Client: My target is a DUF4349 domain-containing protein from Fluviicola, or possibly one domain of it. The site is mostly helical and mixes hydrophobic and charged side chains.

Target sequence: MLRIMSFFLLLGIVTSCESKLGKFEEDVLFAKSTNDSVQVLLQQLDTNQVLKLRGKSKKMLLNFNIELGNDTLDIATAREIDGFIQAYRATDFFTTEIKQLRLAQQDQRERLQKLQSDIENAAGDRSTYYEHVQFERKEAEQIRSHSLILEKQFMDFKQSYEQFKPTFERFKAVH

Starting 64-residue minibinder: MSDNIVFVTREELQGKSFKAFIAAYKKLRALQAEGIGSINPDDPDAEDDIEIFEFSQRIRKQLQ

Modelled complex:
């Protein structure tokens, strides 16, 4: 258990041997680990599934609106539909945002590989290493934070769809 | 008459954010009030998106 706590960090420490270059290498490895986590998270966000679910949701919402006509709903049903519409609309730009995050993650991966190589070879302007490393760490966390928001939106939308579908079926059965 | 019609595109209505959608929707409705706004007829998904938005607004009005 204790030996697993930071195997990336432990490997970085062993290879770096207390040099200033070792500090920068450690920070780059941290940013790469964050970037790797984002890559996995983004691979699990199935845009085809979201588009399929959005299509089903759109049809249900349009049909519900037609069947309801000018009638009003009881408060509990109205709140449920409002929640479902909000979850549906939260995914309005899901495909675009996922595409942008994938490109940002891939671009950052390439920058991190170059930065890591530069640091390992003491190449380029070494006085800028700190600024580059700090920028990439912040960038990685921003991409991760946005990716987690999209994951939550996708999960909430799926859950809301499964809750709304029986409500729609009961409504159609009576109308 | 057709030379004066201003189309609000699907890209404007589906922009990169909900804020962009609201801005495009308000633009469309302001132009329609002047008799010159329309949705591009080659973009049927935009009509559906507007219908769902207006349905949402009606539901929220009921919940006030």
């Amino acid at each position: 258990m204790l030996r697993i706590m930071s195997f990336f960090l432990l490997l970085g420490i062993v290879t770096s041997c207390e040099s200033k270059l070792g500090k920068f290498e450690e920070d780059v490895l941290f940013a790469k680990s964050t970037n790797d986590s984002v890559q996995v998270l983004l691979q699990q966000l199935d845009t085809n599934q979201v588009l399929k679910l959005r299509g089903k949701s759109k049809k249900m919402l349009l049909n519900f609106n037609i069947e309801l006509g000018n009638d009003t709903l009881d408060i509990a049903t109205a709140r449920e539909i409002d929640g479902f519409i909000q979850a549906y609309r939260a995914t309005d730009f899901f495909t675009t945002e996922i595409k942008q995050l994938r490109l940002a993650q891939q671009d950052q991966r390439e920058r991190l590989q170059k930065l890591q190589s530069d640091i390992e070879n003491a190449a380029g302007d070494r006085s800028t290493y700190y600024e580059h490393v700090q920028f990439e760490r912040k960038e990685a966390e921003q991409i991760r934070s946005h990716s987690l928001i999209l994951e939550k939106q996708f999960m909430d939308f799926k859950q809301s769809y499964e809750q709304f579908k029986p409500t729609f079926e009961r409504f159609k059965a009576v109308h | 008459m057709s030379d004066n019609i201003v189309f609000v595109t699907r890209e404007e209505l589906q922009g990169k954010s909900f804020k962009a959608f609201i801005a495009a929707y308000k633009k469309l409705r302001a132009l329609q009030a002047e008799g010159i706004g329309s949705i591009n007829p080659d973009d049927p998904d935009a009509e559906d998106d507007i219908e769902i938005f207006e349905f949402s607004q009606r539901i929220r009005k009921q919940l006030q």

Consultant: All structures and binding effects here come from computation, not measurement. Each mutant alters the binder and is compared with the current lead, initially your starting sequence.

Client: Summarise what D49E+S56Y does to binding.

Consultant: Predicted binding is greatly enhanced, making this the current lead. In binder helix 2, Glu49 keeps aspartate's salt bridge to target Lys58 and also reaches Arg54 and Tyr88. Tyr56 extends serine's contact with target Ile85 to Gln86 and Arg89. Longer reach plausibly helps, but the pose also shifts, and neither mutation can take sole credit.

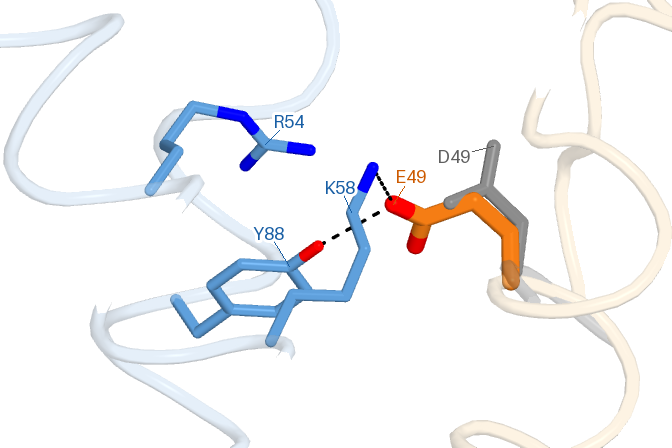
D49E with target Arg54, Lys58 and Tyr88, showing the old side chain in gray, the new in orange and target residues in blue. The close-ups each come from a single predicted structure, whose polar contacts are dashed; the discussion ignores those that don't recur across predictions.

Client: What consequence does F18N+S38W have?

Consultant: Modelled binding becomes weaker. In binder helix 1, Phe18 rests against a patch including target Leu101, Ala104 and Ile143, which Asn18 only grazes. Losing that hydrophobic cover may outweigh the hydrogen bond that Trp38, on binder strand 2, adds to target Asp92.

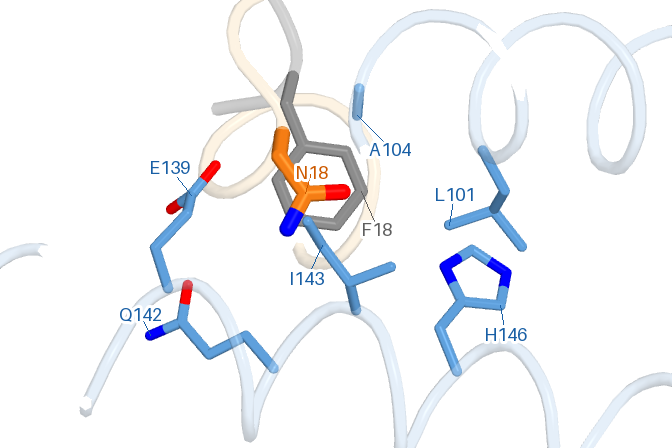
F18N with target Leu101, Ala104 and Ile143.

Client: True or false: I22L+F55L would boost affinity.

Consultant: False; predicted affinity stays about level. Either residue at binder position 22 touches target His146. Leu55 keeps phenylalanine's contacts with target Asn65 and Ile85 but loses Ile81, which binder Ile59 picks up, perhaps compensating.

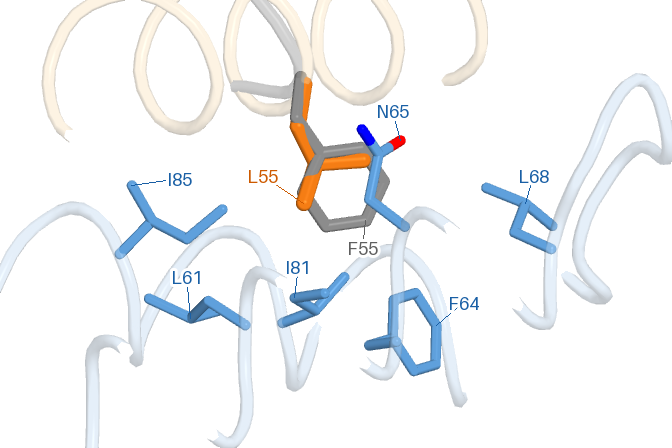
F55L with target Asn65, Ile81 and Ile85.

Client: Is R29H+Y56F an upgrade over the current lead?

Consultant: No, it's a predicted sideways move. His29 gives up arginine's bonds to target Glu97 and the Ala90 backbone. Phe56 covers target Ile85, Gln86 and Arg89 as tyrosine does, suggesting the hydroxyl is dispensable.

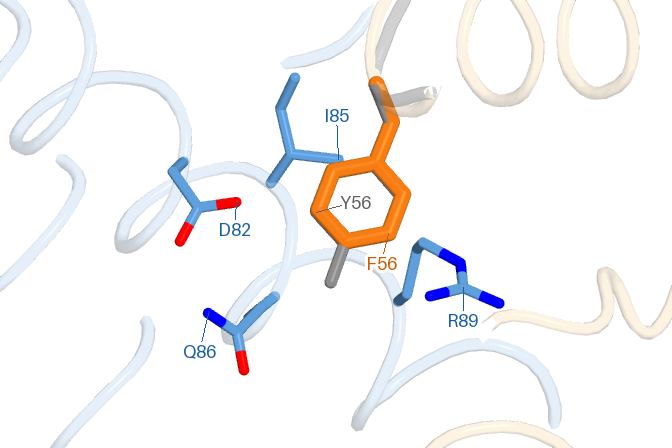
Y56F with target Ile85, Gln86 and Arg89.

Client: Would dropping E49D+L63Y from the panel mean missing a better binder?

Consultant: No, drop it; computed binding declines sharply. The shorter Asp49 keeps target Lys58 but loses Arg54 and Tyr88. Tyr63, in binder helix 2, retains leucine's contacts with target Ile75, Ala78 and Arg79 but loses Asp82. Either mutation could be responsible.

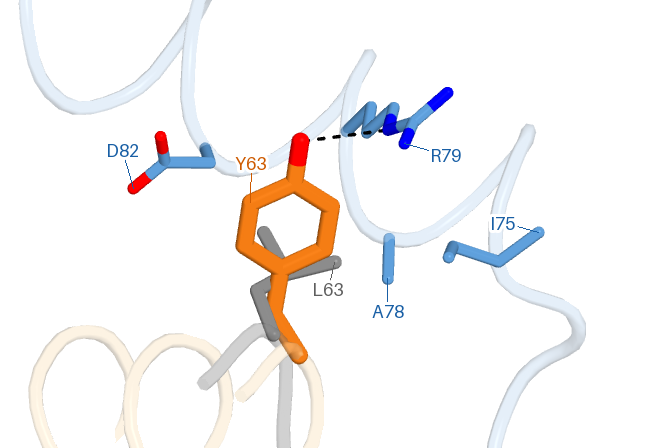
L63Y with target Ile75, Ala78, Arg79 and Asp82.

Client: Does F55Y do anything to binding at all?

Consultant: Yes, it's expected to weaken it. Tyr55 gains a hydrogen bond to the target's Leu61 backbone but loses phenylalanine's contact with Ile81. In this lead, the bond may not repay the cost of placing a hydroxyl among hydrophobic residues.

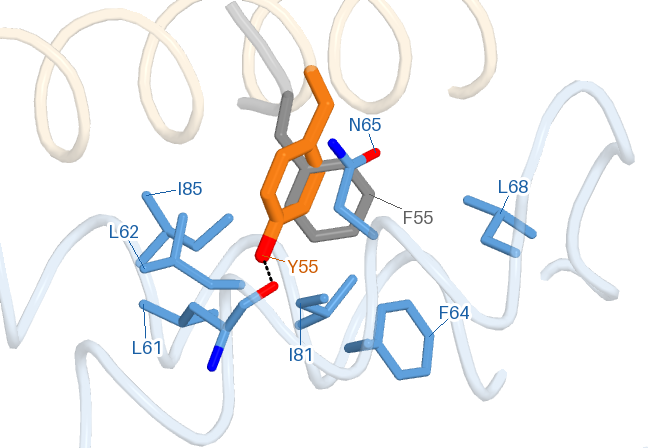
F55Y with target Leu61, Asn65, Ile81 and Ile85.

Client: Summarise the effect of D45P+F55Y.

Consultant: Predicted binding is greatly reduced. No reliable bound arrangement emerges, so the new contacts are unknown. Proline cannot make the salt bridge from binder Asp45 to target Lys58 and restricts its loop, which may compound the cost of F55Y.

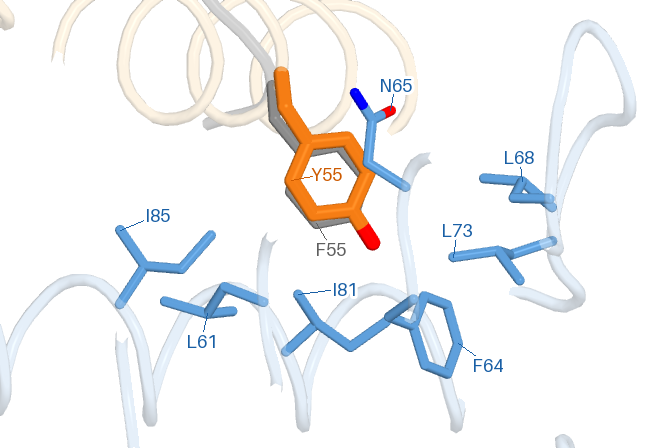
F55Y with target Leu61, Phe64, Asn65 and Ile85.

Client: What follows from Q14W+R60E?

Consultant: Modelled binding becomes much weaker, and the pose shifts. In a binder loop, Trp14 loses glutamine's backbone hydrogen bond to target Gln100 and finds little in return. Glu60 replaces an arginine that skims target Asp82, setting two negative charges close together, where they probably repel.

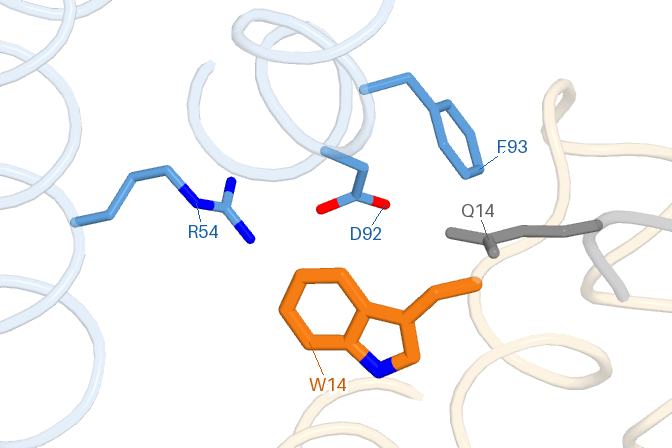
Q14W with target Arg54, Asp92 and Phe93, the old binder overlaid on the new pose.

Client: True or false: F53Y+L63R would raise affinity.

Consultant: False; predicted affinity falls steeply. Tyr53 largely loses phenylalanine's contact with target Arg89. Arg63 gains a salt bridge to target Asp82 but abandons leucine's packing and approaches the positive Arg79. That looks like a poor trade, though the pose also moves.

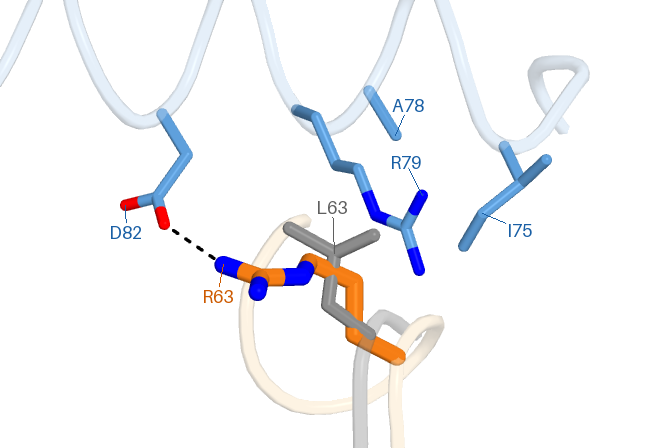
L63R with target Ile75, Ala78, Arg79 and Asp82.

Client: Is R29V+Y56K an upgrade?

Consultant: No, it's a computed downgrade. Val29 loses arginine's hold on target Ala90 and Glu97. Lys56 still touches target Ile85 but trades Gln86 and Arg89 for a salt bridge with Asp82. Since the His29 mutant tolerates similar losses at position 29, lysine is a plausible but unproven cause.

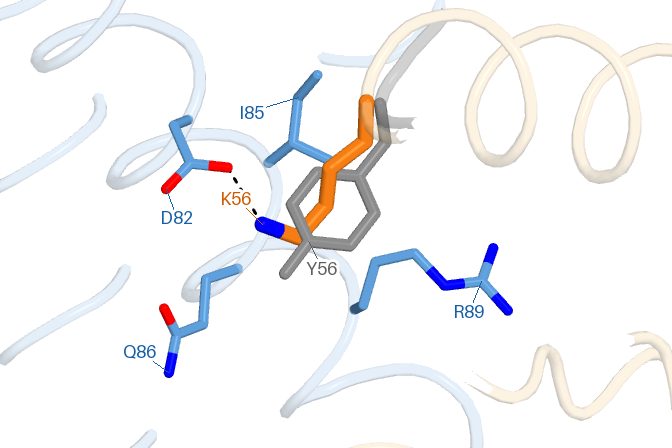
Y56K with target Asp82, Ile85, Gln86 and Arg89.

Client: Would dropping F53Q mean missing a better binder?

Consultant: Yes, keep it; it's predicted to bind better and becomes the current lead. Where Phe53 leans on target Arg89, Gln53 hydrogen-bonds to it, and binder Glu49 gains a salt bridge to that same arginine. A slimmer, polar neighbour may let this network form.

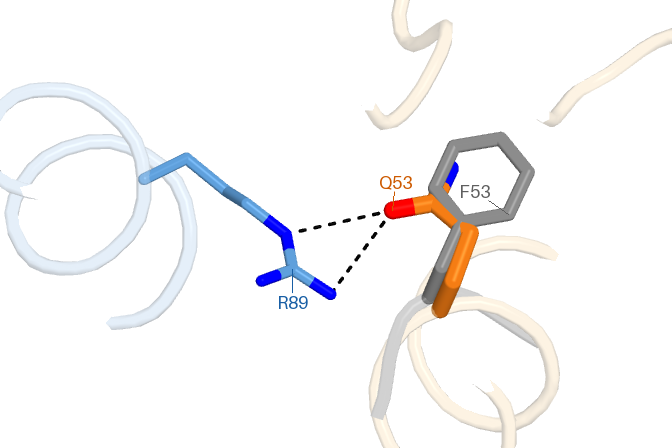
F53Q with target Arg89.

Client: Does F21L+D45S change anything?

Consultant: Not really, it's neutral in the predictions. Leu21 keeps target Gln100 but loses Glu97, and Ser45 gives up the salt bridge to target Lys58. That bridge appears expendable, so the earlier proline's problem may be backbone shape.

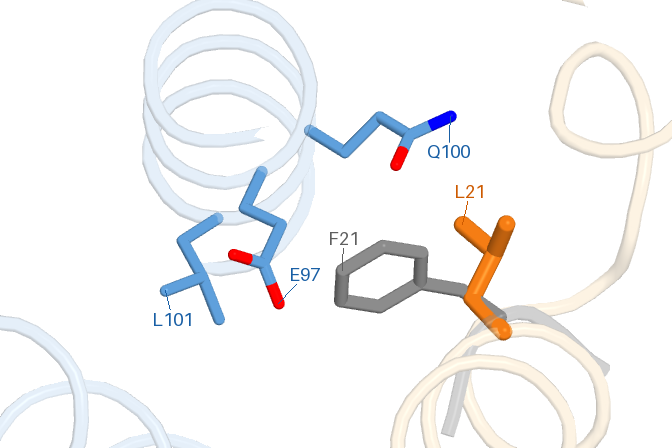
F21L with target Glu97, Gln100 and Leu101.

Client: Summarise the consequence of F18L+S38V.

Consultant: Predicted binding is enhanced, and this becomes the current lead. Leu18 covers less than phenylalanine but keeps target Glu139 and Ile143, while binder Phe21 takes over target Leu101. Val38, like serine, touches target Phe93 and may suit its nonpolar ring better. The two contributions can't be separated.

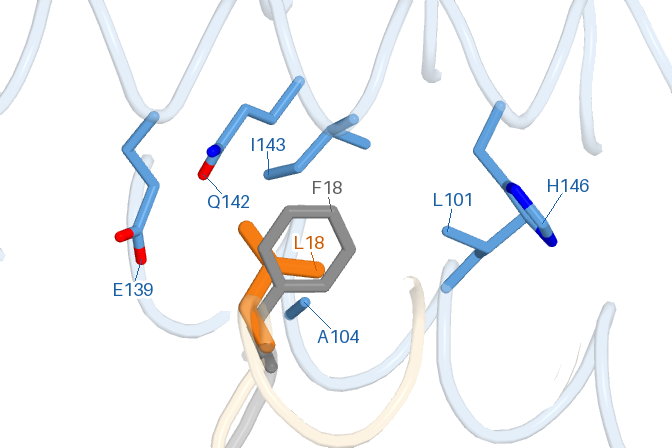
F18L with target Leu101, Glu139 and Ile143.

Client: What consequence does Y25I+Y56A have?

Consultant: Essentially none for modelled binding. Ile25, in binder helix 1, keeps target Phe93 and Glu97 but loses tyrosine's hydrogen bond to Gln100. Ala56 keeps target Ile85 and loses Asp82. Neither ring seems essential in this lead.

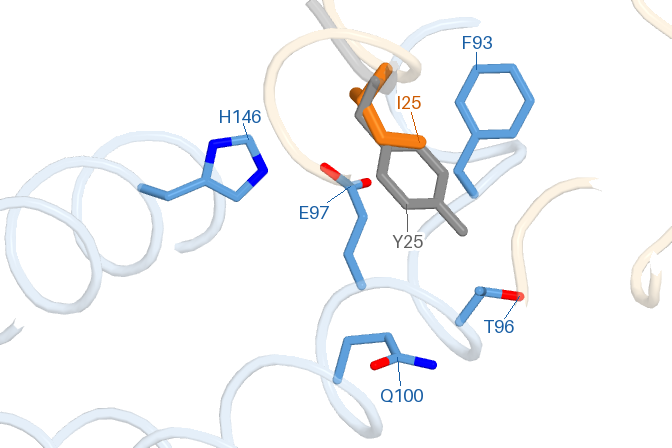
Y25I with target Phe93, Glu97 and Gln100.

Client: True or false: Y25K+F55L would boost affinity.

Consultant: False; expected affinity stays about level. Lys25 exchanges contacts with target Phe93 and Gln100 for a salt bridge to Glu97, possibly an even trade. Leu55 again loses target Ile81 while keeping its other partners.

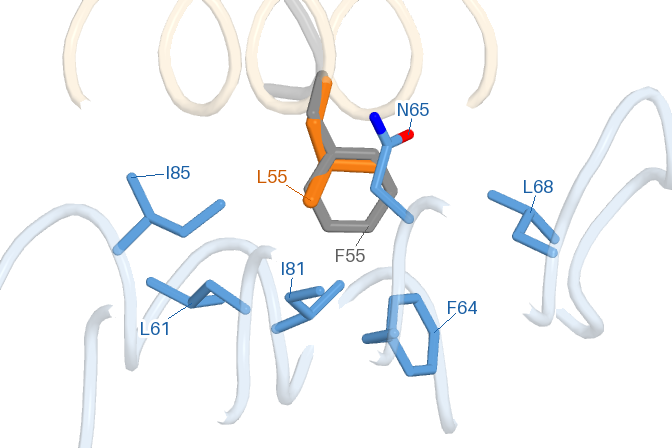
F55L with target Phe64, Asn65, Ile81 and Ile85.

Client: Is F55Y an upgrade over this lead?

Consultant: No, here it's a predicted sideways move. Tyr55 again bonds to the target's Leu61 backbone, now losing both Ile81 and Ile85. The contacts don't explain why this lead tolerates it better than the earlier one.

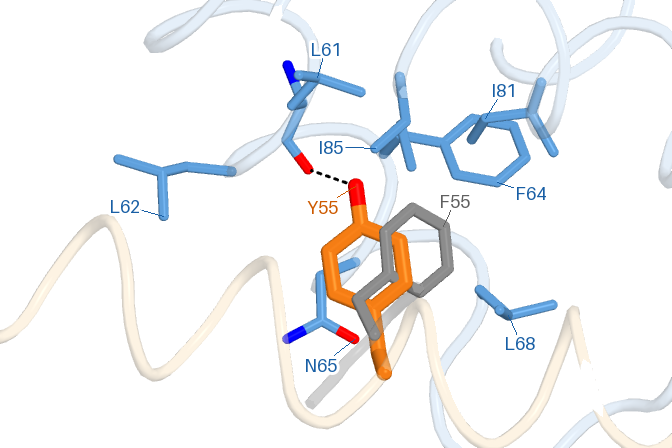
F55Y with target Leu61, Phe64, Ile81 and Ile85.

Client: Would dropping F21Q+R58S mean missing a better binder?

Consultant: No, it's computed to bind about the same. Gln21 keeps target Gln100 but loses Glu97 and Leu101. Ser58 forfeits arginine's hydrogen bonds to target Asn65 and the Gly69 and Asp71 backbones. Why this costs so little isn't evident from the contacts.

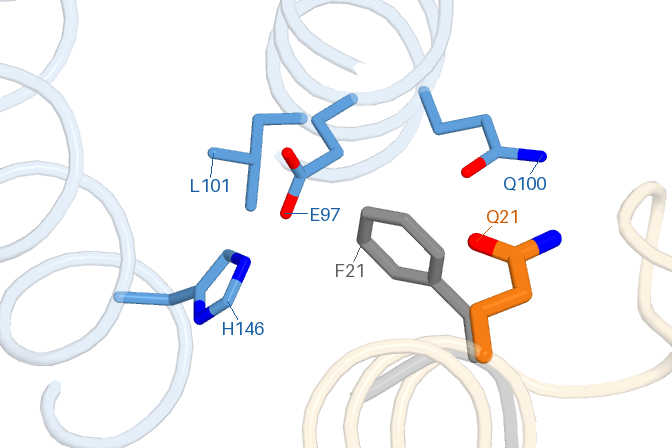
F21Q with target Glu97, Gln100 and Leu101.

Client: Does D45E+I59K do anything to binding?

Consultant: Yes, it weakens predicted binding. Glu45 preserves the salt bridge to target Lys58. Lys59 leaves isoleucine's place against target Ala78, Ile81 and Asp82 for Leu68, and nearby hydrogen bonds to the target's loop disappear. Putting a charge at this packing position is the likelier cause.

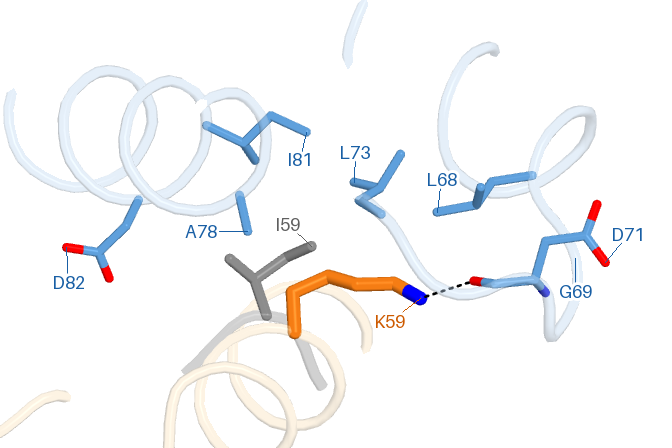
I59K with target Leu68, Ala78, Ile81 and Asp82.

Client: Which design ranks best overall?

Consultant: The one carrying F18L+S38V+D49E+F53Q+S56Y. It's predicted to bind far better than the start, with a confidently modelled interface.

Final sequence: MSDNIVFVTREELQGKSLKAFIAAYKKLRALQAEGIGVINPDDPDAEDEIEIQEFYQRIRKQLQ

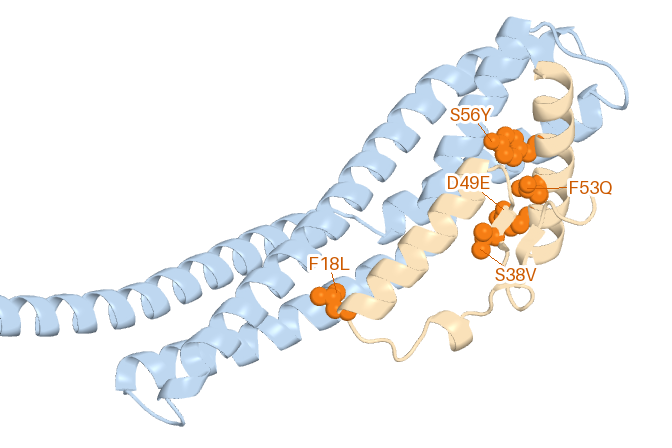
The final complex, with the target pale blue, the binder pale orange and side chains that differ from the start as orange spheres.

Client: What does this target want from a binder?

Consultant: The predictions favor a hydrophobic face on binder helix 2: Ile52, Phe55 or Leu55, Ile59 and Leu63, lying along target Leu61, Leu62, Ile75, Ala78, Ile81 and Ile85. Beside it, they favor polar partners, with Glu49 reaching target Arg54, Tyr88 and Arg89, and Gln53 bonding to Arg89. Only Gln53's benefit is shown in isolation.

Elsewhere they favor moderate nonpolar side chains: Leu18 against target Ile143 and Val38 against target Phe93. Binder positions 21, 25, 56 and 58 accept some smaller replacements.

They argue against Asp49, Lys56, Lys59, tyrosine or arginine at 63, Asn18, Pro45, and Glu60 beside target Asp82, though each of those binder warnings rests on paired mutations. Tyrosine at 55 brings no predicted gain, a reminder that a new hydrogen bond need not repay lost packing.